Target, allophanate hydrolase subunit 1 from Teredinibacter turnerae: MYKLEPIAANSAIVYITSPDPITATGVIQRLAAHLNRTFANQLTDYVPANRSLLLQFDSPQNCRLQPLNAAISQFFDHADETPDTASRLHEVPALYDGEDLHPVAQQTGLSVNEIIELHSGRVYTVVAVGFLPGFAYLSGLHKSLRLPRKITPRARVPQGSLAIAEEYSGVYPQASPGGWHLLGRVPIPLVSPFTDLKPGESPNHFAVGDQVKFRAITGADYVALGGRCGE

Starting design, a 74-residue minibinder: MTREQRINEYKEKLDARILAAAPSLTDEELEYALRDSKRFVHNVFEFTDDEDDIDVAVDNWFDAQMQLIEESRQ

Co-folded model of the target and the binder:
């Protein structure tokens, strides 16, 4: 089921009841496409998140909860359970040399090699993009790797840091403070410079609904792919 | 205040902060910042309801956004 809540005169949130974030993401993307077709020019933006969808209309007159609720209800009454194709599958090279790799091994009782195999052996789904510009929350982390955030976060997590916390994996697109456990480093950019973009392109490498699989690489490969030290 | 009202309040405050920086931004930079701020605010409430945590996250996001813009100009 779902709940529809107004936020402002021209916007509302749909909350999706779902057993997991990956299933919710698939439903949200199909719902967004349906509402975008149904309300076309009236719907100026929609923002997927973890188990919810923000809807923004061009005016309060076009953000009427009864027609919106009817359209959402009709979607769920006739929903095809076949998921839409994910937007993209990204193979992301990762050097598993993170400062927290051995501490995570101790906390989980796994060897470092087991951590790498469990982490890189999974296909993740981008369920939200937030926290920092271009930071994607990747759902699908193996249960054995699920740890709470660090009690004392780092003042500076370097750009490109591959990290885990709770049920998520993520890669820091820029340096920032952070309390996730650092497993490694990714040599590719997650946000493109605006000077590299064509009109209408997003600078974000990952979008909600994309899939990600990490490929473990060597230090030599990391450098060859443009990886930086200390950033 | 409802959760939804708090989301809207943070969005409006953050948008005002971005618009105050607008004279130094290109149209593309401004458009991205306003779109990503909407995404950020919507998503941060999925992970915490603690206003101190949200305030820190907002400051971190804003600084990261401005840094991204500055680095893109290099």
């Amino acid at each position: 089921m779902y709940k529809l809540e107004p936020i402002a005169a021209n916007s509302a949130i749909v909350y999706i009841t779902s057993p997991d974030p990956i299933t919710a993401t698939g439903v949200i993307q199909r719902l967004a496409a349906h509402l975008n077709r149904t309300f076309a020019n009236q719907l100026t933006d929609y923002v997927p998140a973890n188990r919810s969808l923000l809807l923004q209309f061009d005016s309060p007159q076009n953000c009427r909860l009864q027609p919106l609720n009817a359209a959402i209800s009709q979607f769920f009454d006739h929903a095809d359970e076949t998921p839409d194709t994910a937007s993209r599958l990204h193979e992301v090279p990762a050097l598993y040399d993170g400062e927290d790799l051995h501490p995570v091994a101790q906390q989980t009782g796994l060897s470092v090699n087991e951590i790498i195999e469990l982490h890189s052996g999974r296909v993740y789904t981008v369920v939200a993009v937030g926290f920092l510009p271009g930071f994607a929350y990747l759902s699908g982390l193996h249960k054995s790797l699920r740890l709470p955030r660090k009690i004392t976060p780092r003042a500076r997590v370097p750009q490109g840091s591959l990290a885990i916390a709770e049920e998520y994996s993520g890669v820091y697109p820029q340096a920032s403070p952070g309390g996730w456990h650092l497993l490694g480093r990714v040599p590719i950019p997650l946000v493109s410079p605006f000077t590299d973009l064509k009109p209408g392109e997003s600078p974000n490498h990952f979008a909600v609904g994309d899939q990600v699989k990490f490929r473990a690489i060597t230090g030599a490969d990391y450098v060859a792919l443009g990886g930086r030290c200390g950033e | 205040m409802t959760r939804e009202q708090r989301i809207n309040e943070y969005k409006e405050k953050l948008d005002a902060r971005i618009l105050a920086a607008a004279p130094s931004l290109t149209d593309e930079e401004l458009e991205y910042a306003l779109r990503d701020s909407k995404r950020f605010v919507h998503n941060v409430f999925e992970f915490t309801d603690d206003e101190d945590d949200i305030d820190v996250a907002v400051d971190n996001w804003f600084d990261a956004q401005m840094q991204l813009i500055e680095e893109s100009r290099q």

The site spans target strands carrying Ile13, Tyr15, Asp45, Val47, Ala49, Ser52, Ala128 and Tyr137, loops carrying Phe131, Pro133 and Gln174, and a helical segment at Phe194. The binder lays helix 2 across much of this surface, with helix 1 near the target's Tyr15 and helix 3 along the loops and Phe194. All structures and changes in binding described here come from computation, not experiment. Each round mutates the working design, the best binder so far, and its mutations are carried forward only where stated.

Round 1 introduces F47L and S72N. Binder Phe47 rests against target Tyr137 and Tyr168, while binder Ser72 contacts target Pro193 and hydrogen-bonds to the Phe194 backbone. As far as predicted binding goes, the pair is neutral. Leu47 keeps Tyr137 but loses Tyr168, and Asn72 reproduces the serine's contacts. New hydrogen bonds from helix 2 to the target backbone may offset the lost packing.

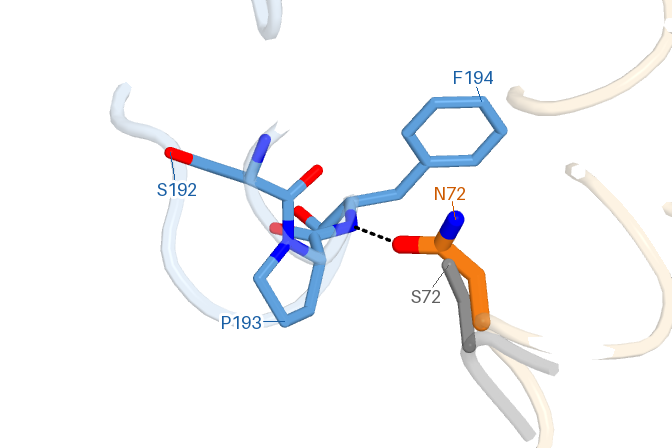
S72N beside target Pro193 and Phe194, with the old side chain gray, the new one orange and target residues blue. These views use one predicted model apiece and draw its polar contacts as dashes; the discussion ignores those that don't recur across predictions.

Round 2 combines H42N with S72A. Binder His42 sits among target Ile13, Val47, Ala49 and Leu54 and hydrogen-bonds to Ser52; binder Ser72 bonds to the target's Phe194 backbone. For this variant, binding is predicted to deteriorate sharply. The binder cannot be placed reliably, so its new contacts are unknown. Asparagine may be too small to replace the histidine ring, and alanine lacks the serine hydroxyl.

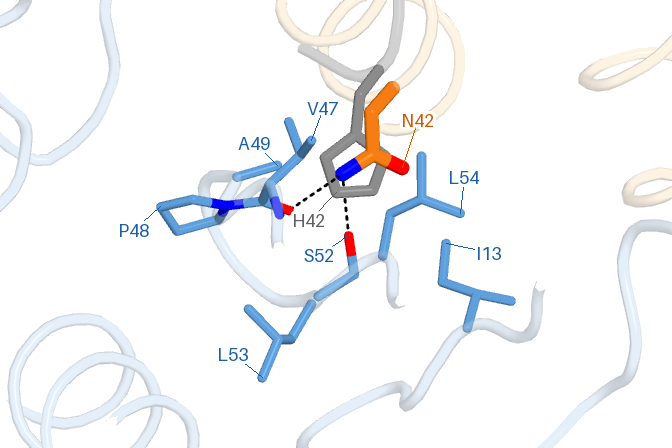
H42N among target Ile13, Val47, Ala49, Ser52 and Leu54.

Round 3 makes R3L, H42D and A64Y. Besides His42 in its strand site, these affect binder Arg3, which hydrogen-bonds to target Tyr15, and Ala64, whose backbone bonds to target Gln174. With these mutations, the complex is expected to be far less stable. No dependable arrangement emerges. A carboxylate among the nonpolar neighbors of position 42 is plausibly costly, although the other mutations may contribute.

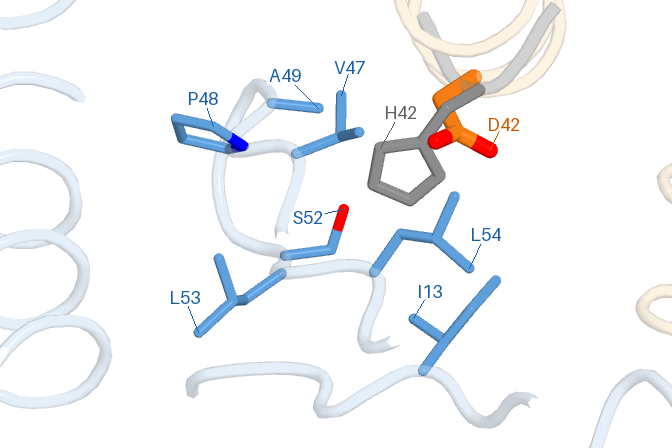
H42D laid onto the earlier design's pose, with target Ile13, Val47, Ser52 and Leu54.

Round 4 pairs N43G with F47L. Binder Asn43 touches target Ala49, and Phe47 lies against the target's Tyr137 and Tyr168. Following these mutations, the binder is predicted to hold the target less tightly. Gly43 only grazes target Val129, and Leu47 again keeps just Tyr137. Because F47L is tolerated in round 1, suspicion falls on glycine, which removes packing and tends to destabilize helices.

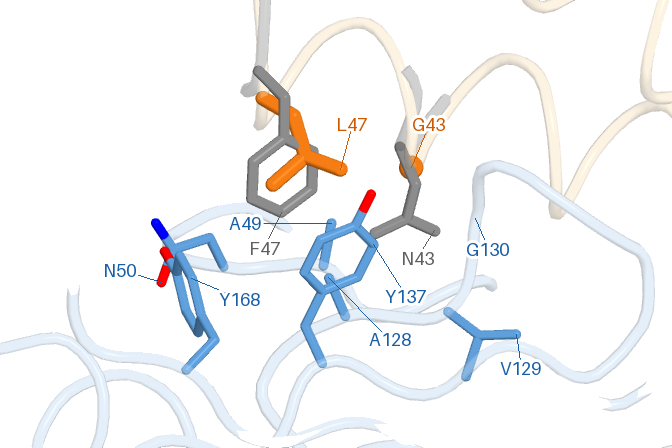
N43G and F47L near target Ala49, Val129, Tyr137 and Tyr168.

Round 5 tests Y32T, E46L and Q67Y. Binder Tyr32 contacts target Pro133, Phe194, Pro203 and Asn204; binder Glu46 touches target Asn50 and hydrogen-bonds to Ser52; binder Gln67 brushes target Gln174. The modelled complex shows severely impaired binding. Its geometry is too uncertain to assign contacts, but losing both a broadly packed ring and a hydrogen-bonding carboxylate is a plausible cause.

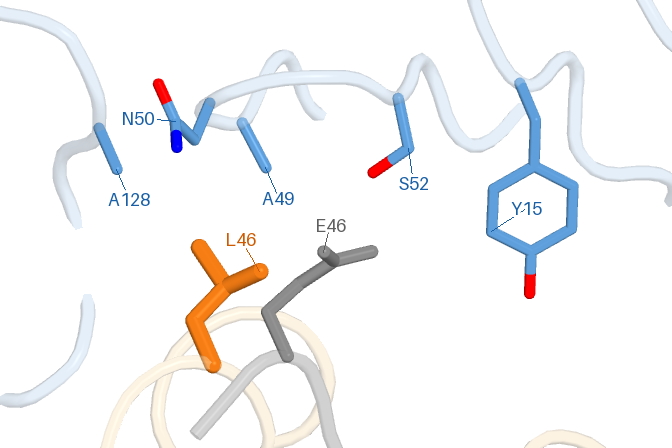
E46L near target Ala49, Asn50 and Ser52.

Round 6 introduces I7V and D36A. Binder Ile7 lightly touches the target's Ile7, Ile13 and Tyr15, and binder Asp36 just reaches target Pro133 and Asn204. For predicted binding, the pair is detrimental. Neither smaller side chain keeps a steady contact, and hydrogen bonds to target Asn204 and Gln56 disappear while other interactions form. These mixed changes do not clearly explain the result.

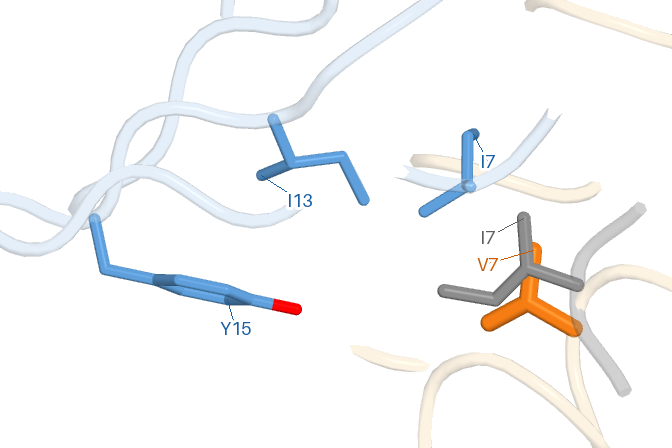
Binder mutation I7V opposite target Ile7, Ile13 and Tyr15.

Round 7 applies F47I and S72F, changing the binder residues that meet target Tyr137 and Tyr168 and target Pro193 and Phe194, respectively. For this variant, predicted binding persists essentially unchanged. Ile47 retains Tyr137, and Phe72 gives up the backbone hydrogen bond to lie along target Val191 through Phe194. The wider packing may compensate for what is lost.

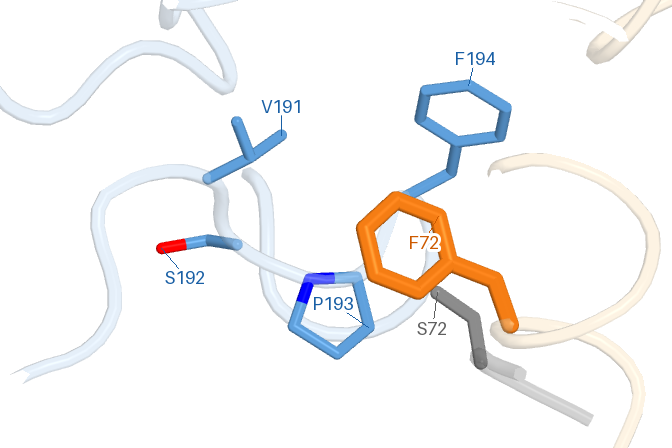
S72F alongside target Val191, Ser192, Pro193 and Phe194.

Round 8 makes N43I and E71A. Binder Asn43 touches target Ala49, whereas binder Glu71 has no lasting target contact. Once the binder acquires both, the complex is expected to be far more stable, and this variant becomes the working design. Ile43 keeps Ala49 and adds target Ala128, Gly130 and Phe131, while Ala71 stays out of contact. Filling this nonpolar patch is the likeliest explanation, though neither mutation is tested alone.

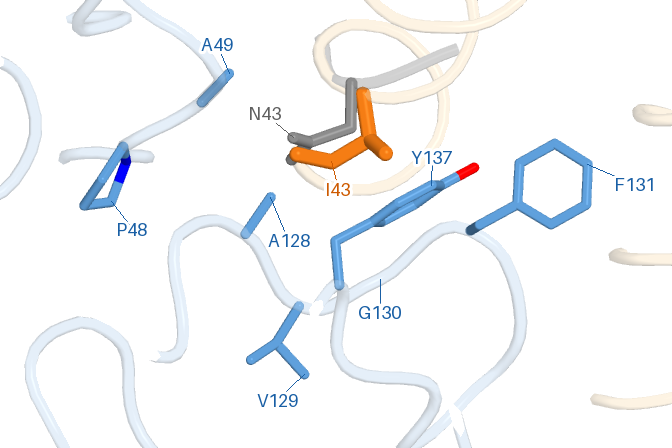
N43I among target Ala49, Ala128, Gly130 and Phe131.

Round 9 combines E4R with I43M. Binder Glu4 contacts target Ile7, hydrogen-bonds to Tyr15 and lies near the like-charged Glu5; binder Ile43 occupies the patch just described. Following these mutations, the binder is predicted to bind much less tightly. Arg4 touches target Pro6 and Ile7 but loses Tyr15, and Met43 trades Ala49 and Phe131 for target Tyr137. Any relief of charge repulsion appears outweighed by the lost hydrogen bond, a poorer fit of flexible methionine, or both.

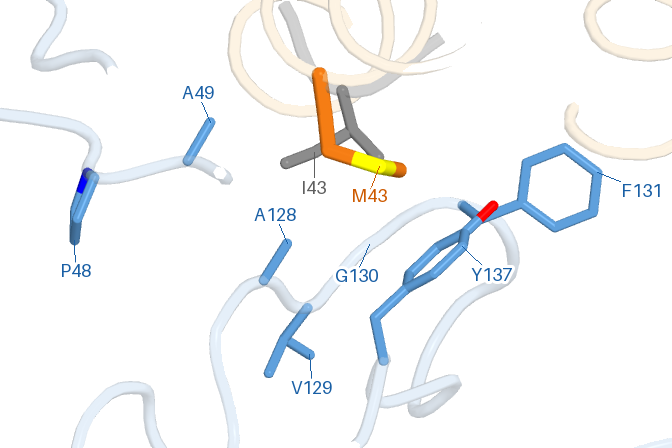
I43M with target Ala49, Ala128, Gly130, Phe131 and Tyr137.

Round 10 tests E28L, E29L and K38Q. Both binder glutamates lie against target Phe194, and binder Lys38 touches target Gln56. The resulting complex shows impaired binding in the prediction. Leu29 keeps Phe194, Leu28 merely skims target Leu197, and Gln38 moves to target Leu54. Binder Tyr32 also shifts away from target Phe194 and Pro203, suggesting that the mutations disturb existing packing.

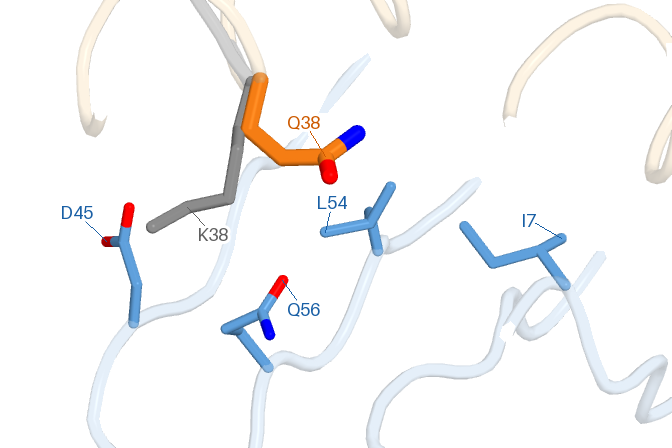
K38Q near target Asp45, Leu54 and Gln56.

Round 11 introduces I43N and S72H. Binder Ile43 spans target Ala49, Ala128, Gly130 and Phe131, and binder Ser72 hydrogen-bonds with target Phe194 and Thr195. In terms of computed binding, the pair is strongly detrimental. Asn43 bonds to the target's Val129 backbone but packs only against Ala49, while His72 touches target Val191 through Pro193 without the serine's hydrogen bonds. This supports the inferred value of nonpolar packing at position 43, although His72 may share the blame.

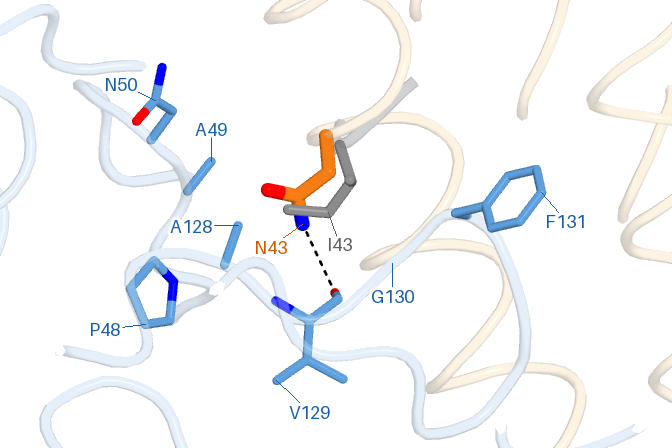
I43N beside target Ala49, Ala128, Val129 and Phe131.

Round 12 makes V44L and E46D. Binder Val44 touches target Phe131; binder Glu46 contacts target Ala49 and Asn50 and hydrogen-bonds to Ser52. For this variant, binding is expected to deteriorate greatly. Leu44 has no steady target contact, and Asp46 bonds to the Asn50 backbone but not to Ser52. Both mutations conserve chemical character, so side-chain shape and reach probably matter here.

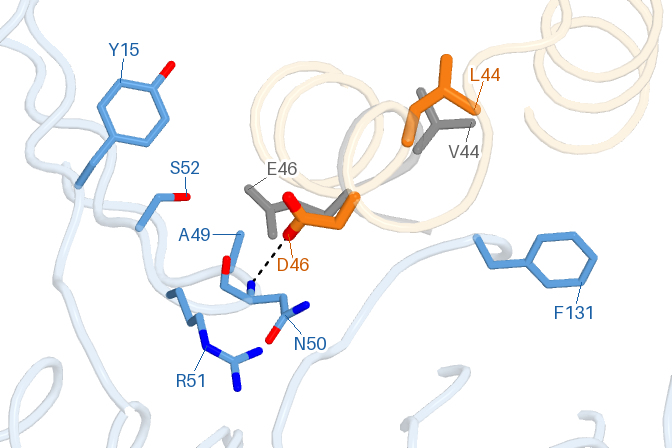
E46D and V44L with target Asn50, Ser52 and Phe131.

Round 13 applies R39Q, E46R and F47W. Binder Arg39 forms a salt bridge with target Asp45, Glu46 bonds to target Ser52, and Phe47 contacts target residues including Ala128, Tyr137 and Tyr168. With all three, the modelled complex is far less stable. Gln39 touches target Val47 and Val129 without the salt bridge, Arg46 bonds to the target's Asn50 backbone instead of Ser52, and Trp47 meets target Phe131 and Tyr137. Lost polar pairings and the bulkier ring could each contribute.

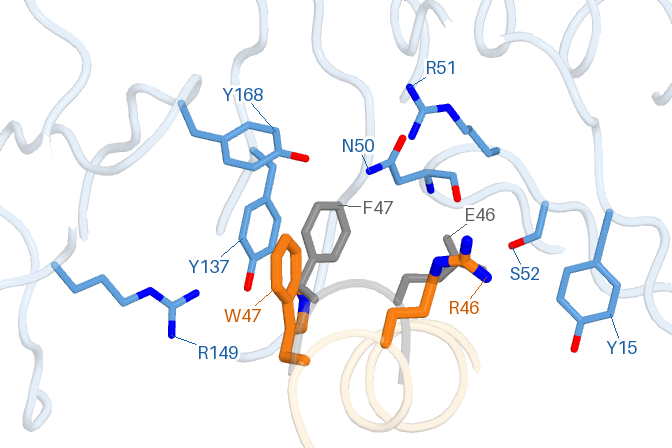
F47W and E46R near target Asn50, Ser52, Tyr137 and Tyr168.

Round 14 tests R35W, F40M and Q65L. In the binder, Arg35 forms a salt bridge with target Asp45, Phe40 rests on target Phe131, and Gln65 on target Pro133. Following these mutations, the binder is predicted to bind more tightly, and it becomes the working design. Met40 and Leu65 keep the same partners, while Trp35 only brushes target Asp45, Ser202 and Asn204. Binder Tyr32 regains Pro133 and its hydrogen bond to Asn204. Leucine may suit the nonpolar proline ring better than glutamine does, but no single mutation can be credited.

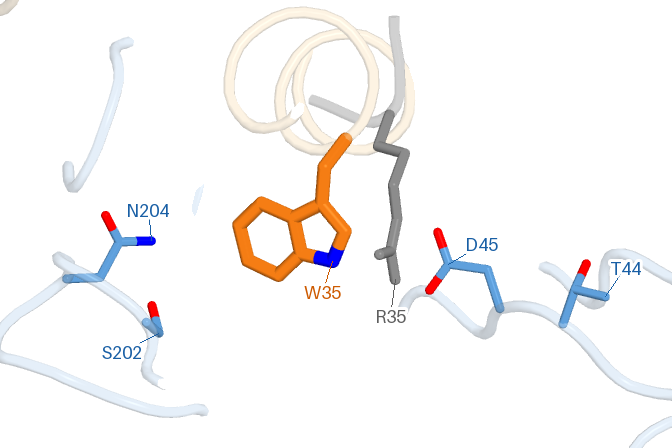
R35W near target Asp45, Ser202 and Asn204.

Round 15 combines W35K, S37A and F47M. Binder Trp35 makes only glancing contacts, Ser37 has no steady partner, and Phe47 lies on target Tyr137 and Tyr168. The computed complex shows greatly impaired binding. Lys35 gains a salt bridge to target Asp45 as binder Arg39 loses its own, Ala37 remains out of contact, and Met47 scarcely reaches target Arg149. Leaving both tyrosines is a likely cost.

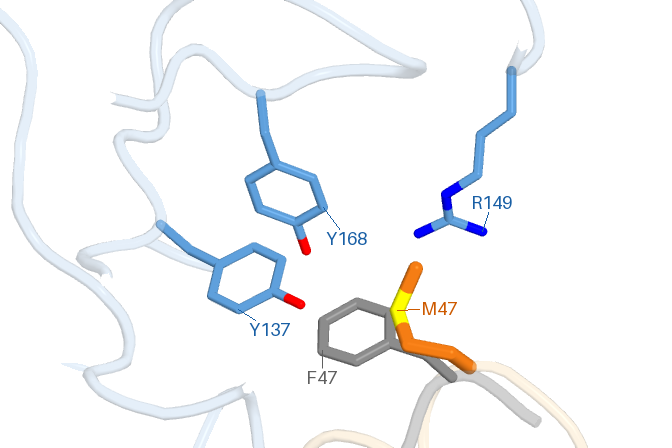
F47M with target Tyr137, Arg149 and Tyr168.

Round 16 introduces Q67M, L68F and I69T in helix 3. Binder Gln67 contacts target Gln174 and bonds to the Ala175 backbone; binder Leu68 meets target Val191 and Phe194, which binder Ile69 also grazes. For predicted binding, the set is highly detrimental. Phe68 adds target Ser192 and Pro203, but Met67 hardly reaches Ala175, Thr69 loses contact, and binder Ser72 loses its bond to Phe194. Extra aromatic packing apparently cannot replace the hydrogen bonds to the target backbone.

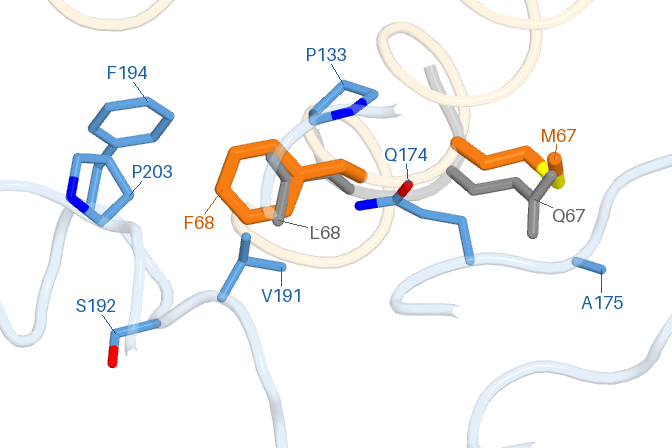
L68F and Q67M near target Ala175, Val191, Phe194 and Pro203.

Round 17 makes W35K, K38R and F47I. Binder Trp35 skims target Asp45, binder Lys38 forms a salt bridge with it, and Phe47 contacts both target tyrosines. For this variant, binding is predicted to deteriorate. Lys35 touches Asp45 and Arg38 pairs with it, but binder Arg39 loses its salt bridge, and Ile47 makes only faint contact with target Tyr137. The basic residues may compete for one carboxylate. Thinner packing at position 47 may also contribute, although F47I is tolerated in round 7.

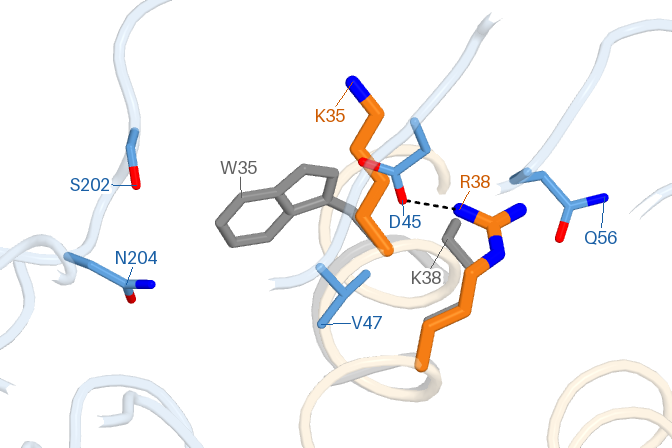
K38R and W35K around target Asp45, Val47 and Gln56.

The best design overall is that of round 14. It carries R35W, F40M, N43I, Q65L and E71A, has a confidently modelled interface, and is predicted to bind far better than the starting design.

Final sequence: MTREQRINEYKEKLDARILAAAPSLTDEELEYALWDSKRMVHIVFEFTDDEDDIDVAVDNWFDALMQLIEASRQ

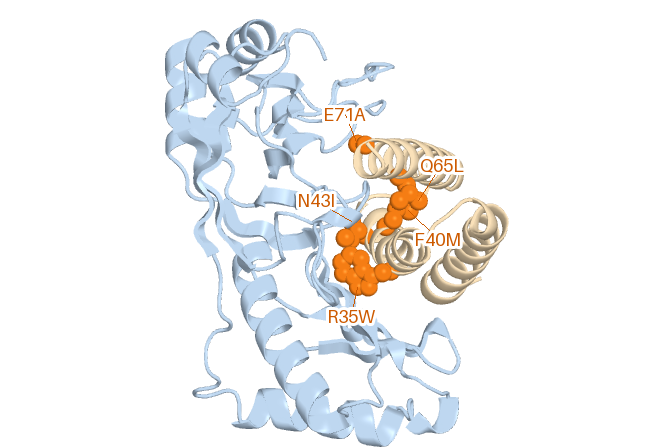
The final complex, with the target pale blue, the binder pale orange and side chains that differ from the start as orange spheres.

The predictions favor a binder whose helix 2 carries the interface through closely fitted side chains. His42 sits among the target's nonpolar strand residues, and both it and Glu46 hydrogen-bond to target Ser52. Every variant replacing either fares far worse, though always alongside other mutations. Position 43 appears to want a branched nonpolar residue, isoleucine, against the patch around target Ala128. Position 47 favors phenylalanine on target Tyr137 and Tyr168, with leucine or isoleucine tolerated in some combinations that preserve packing on Tyr137. Binder Lys38 and Arg39 supply positive charge for target Asp45.

Around this center, the favored design places Met40 on target Phe131 and Tyr32, Trp61 and Leu65 on target Pro133. It keeps hydrogen bonds from Glu4 to target Tyr15 and from Gln67 to the target's Ala175 backbone, while binder position 72 seems more permissive. The predictions argue against glycine or asparagine at position 43, changing the reach or charge of Glu46, crowding more basic residues around target Asp45, and adding hydrophobic residues where they displace established contacts.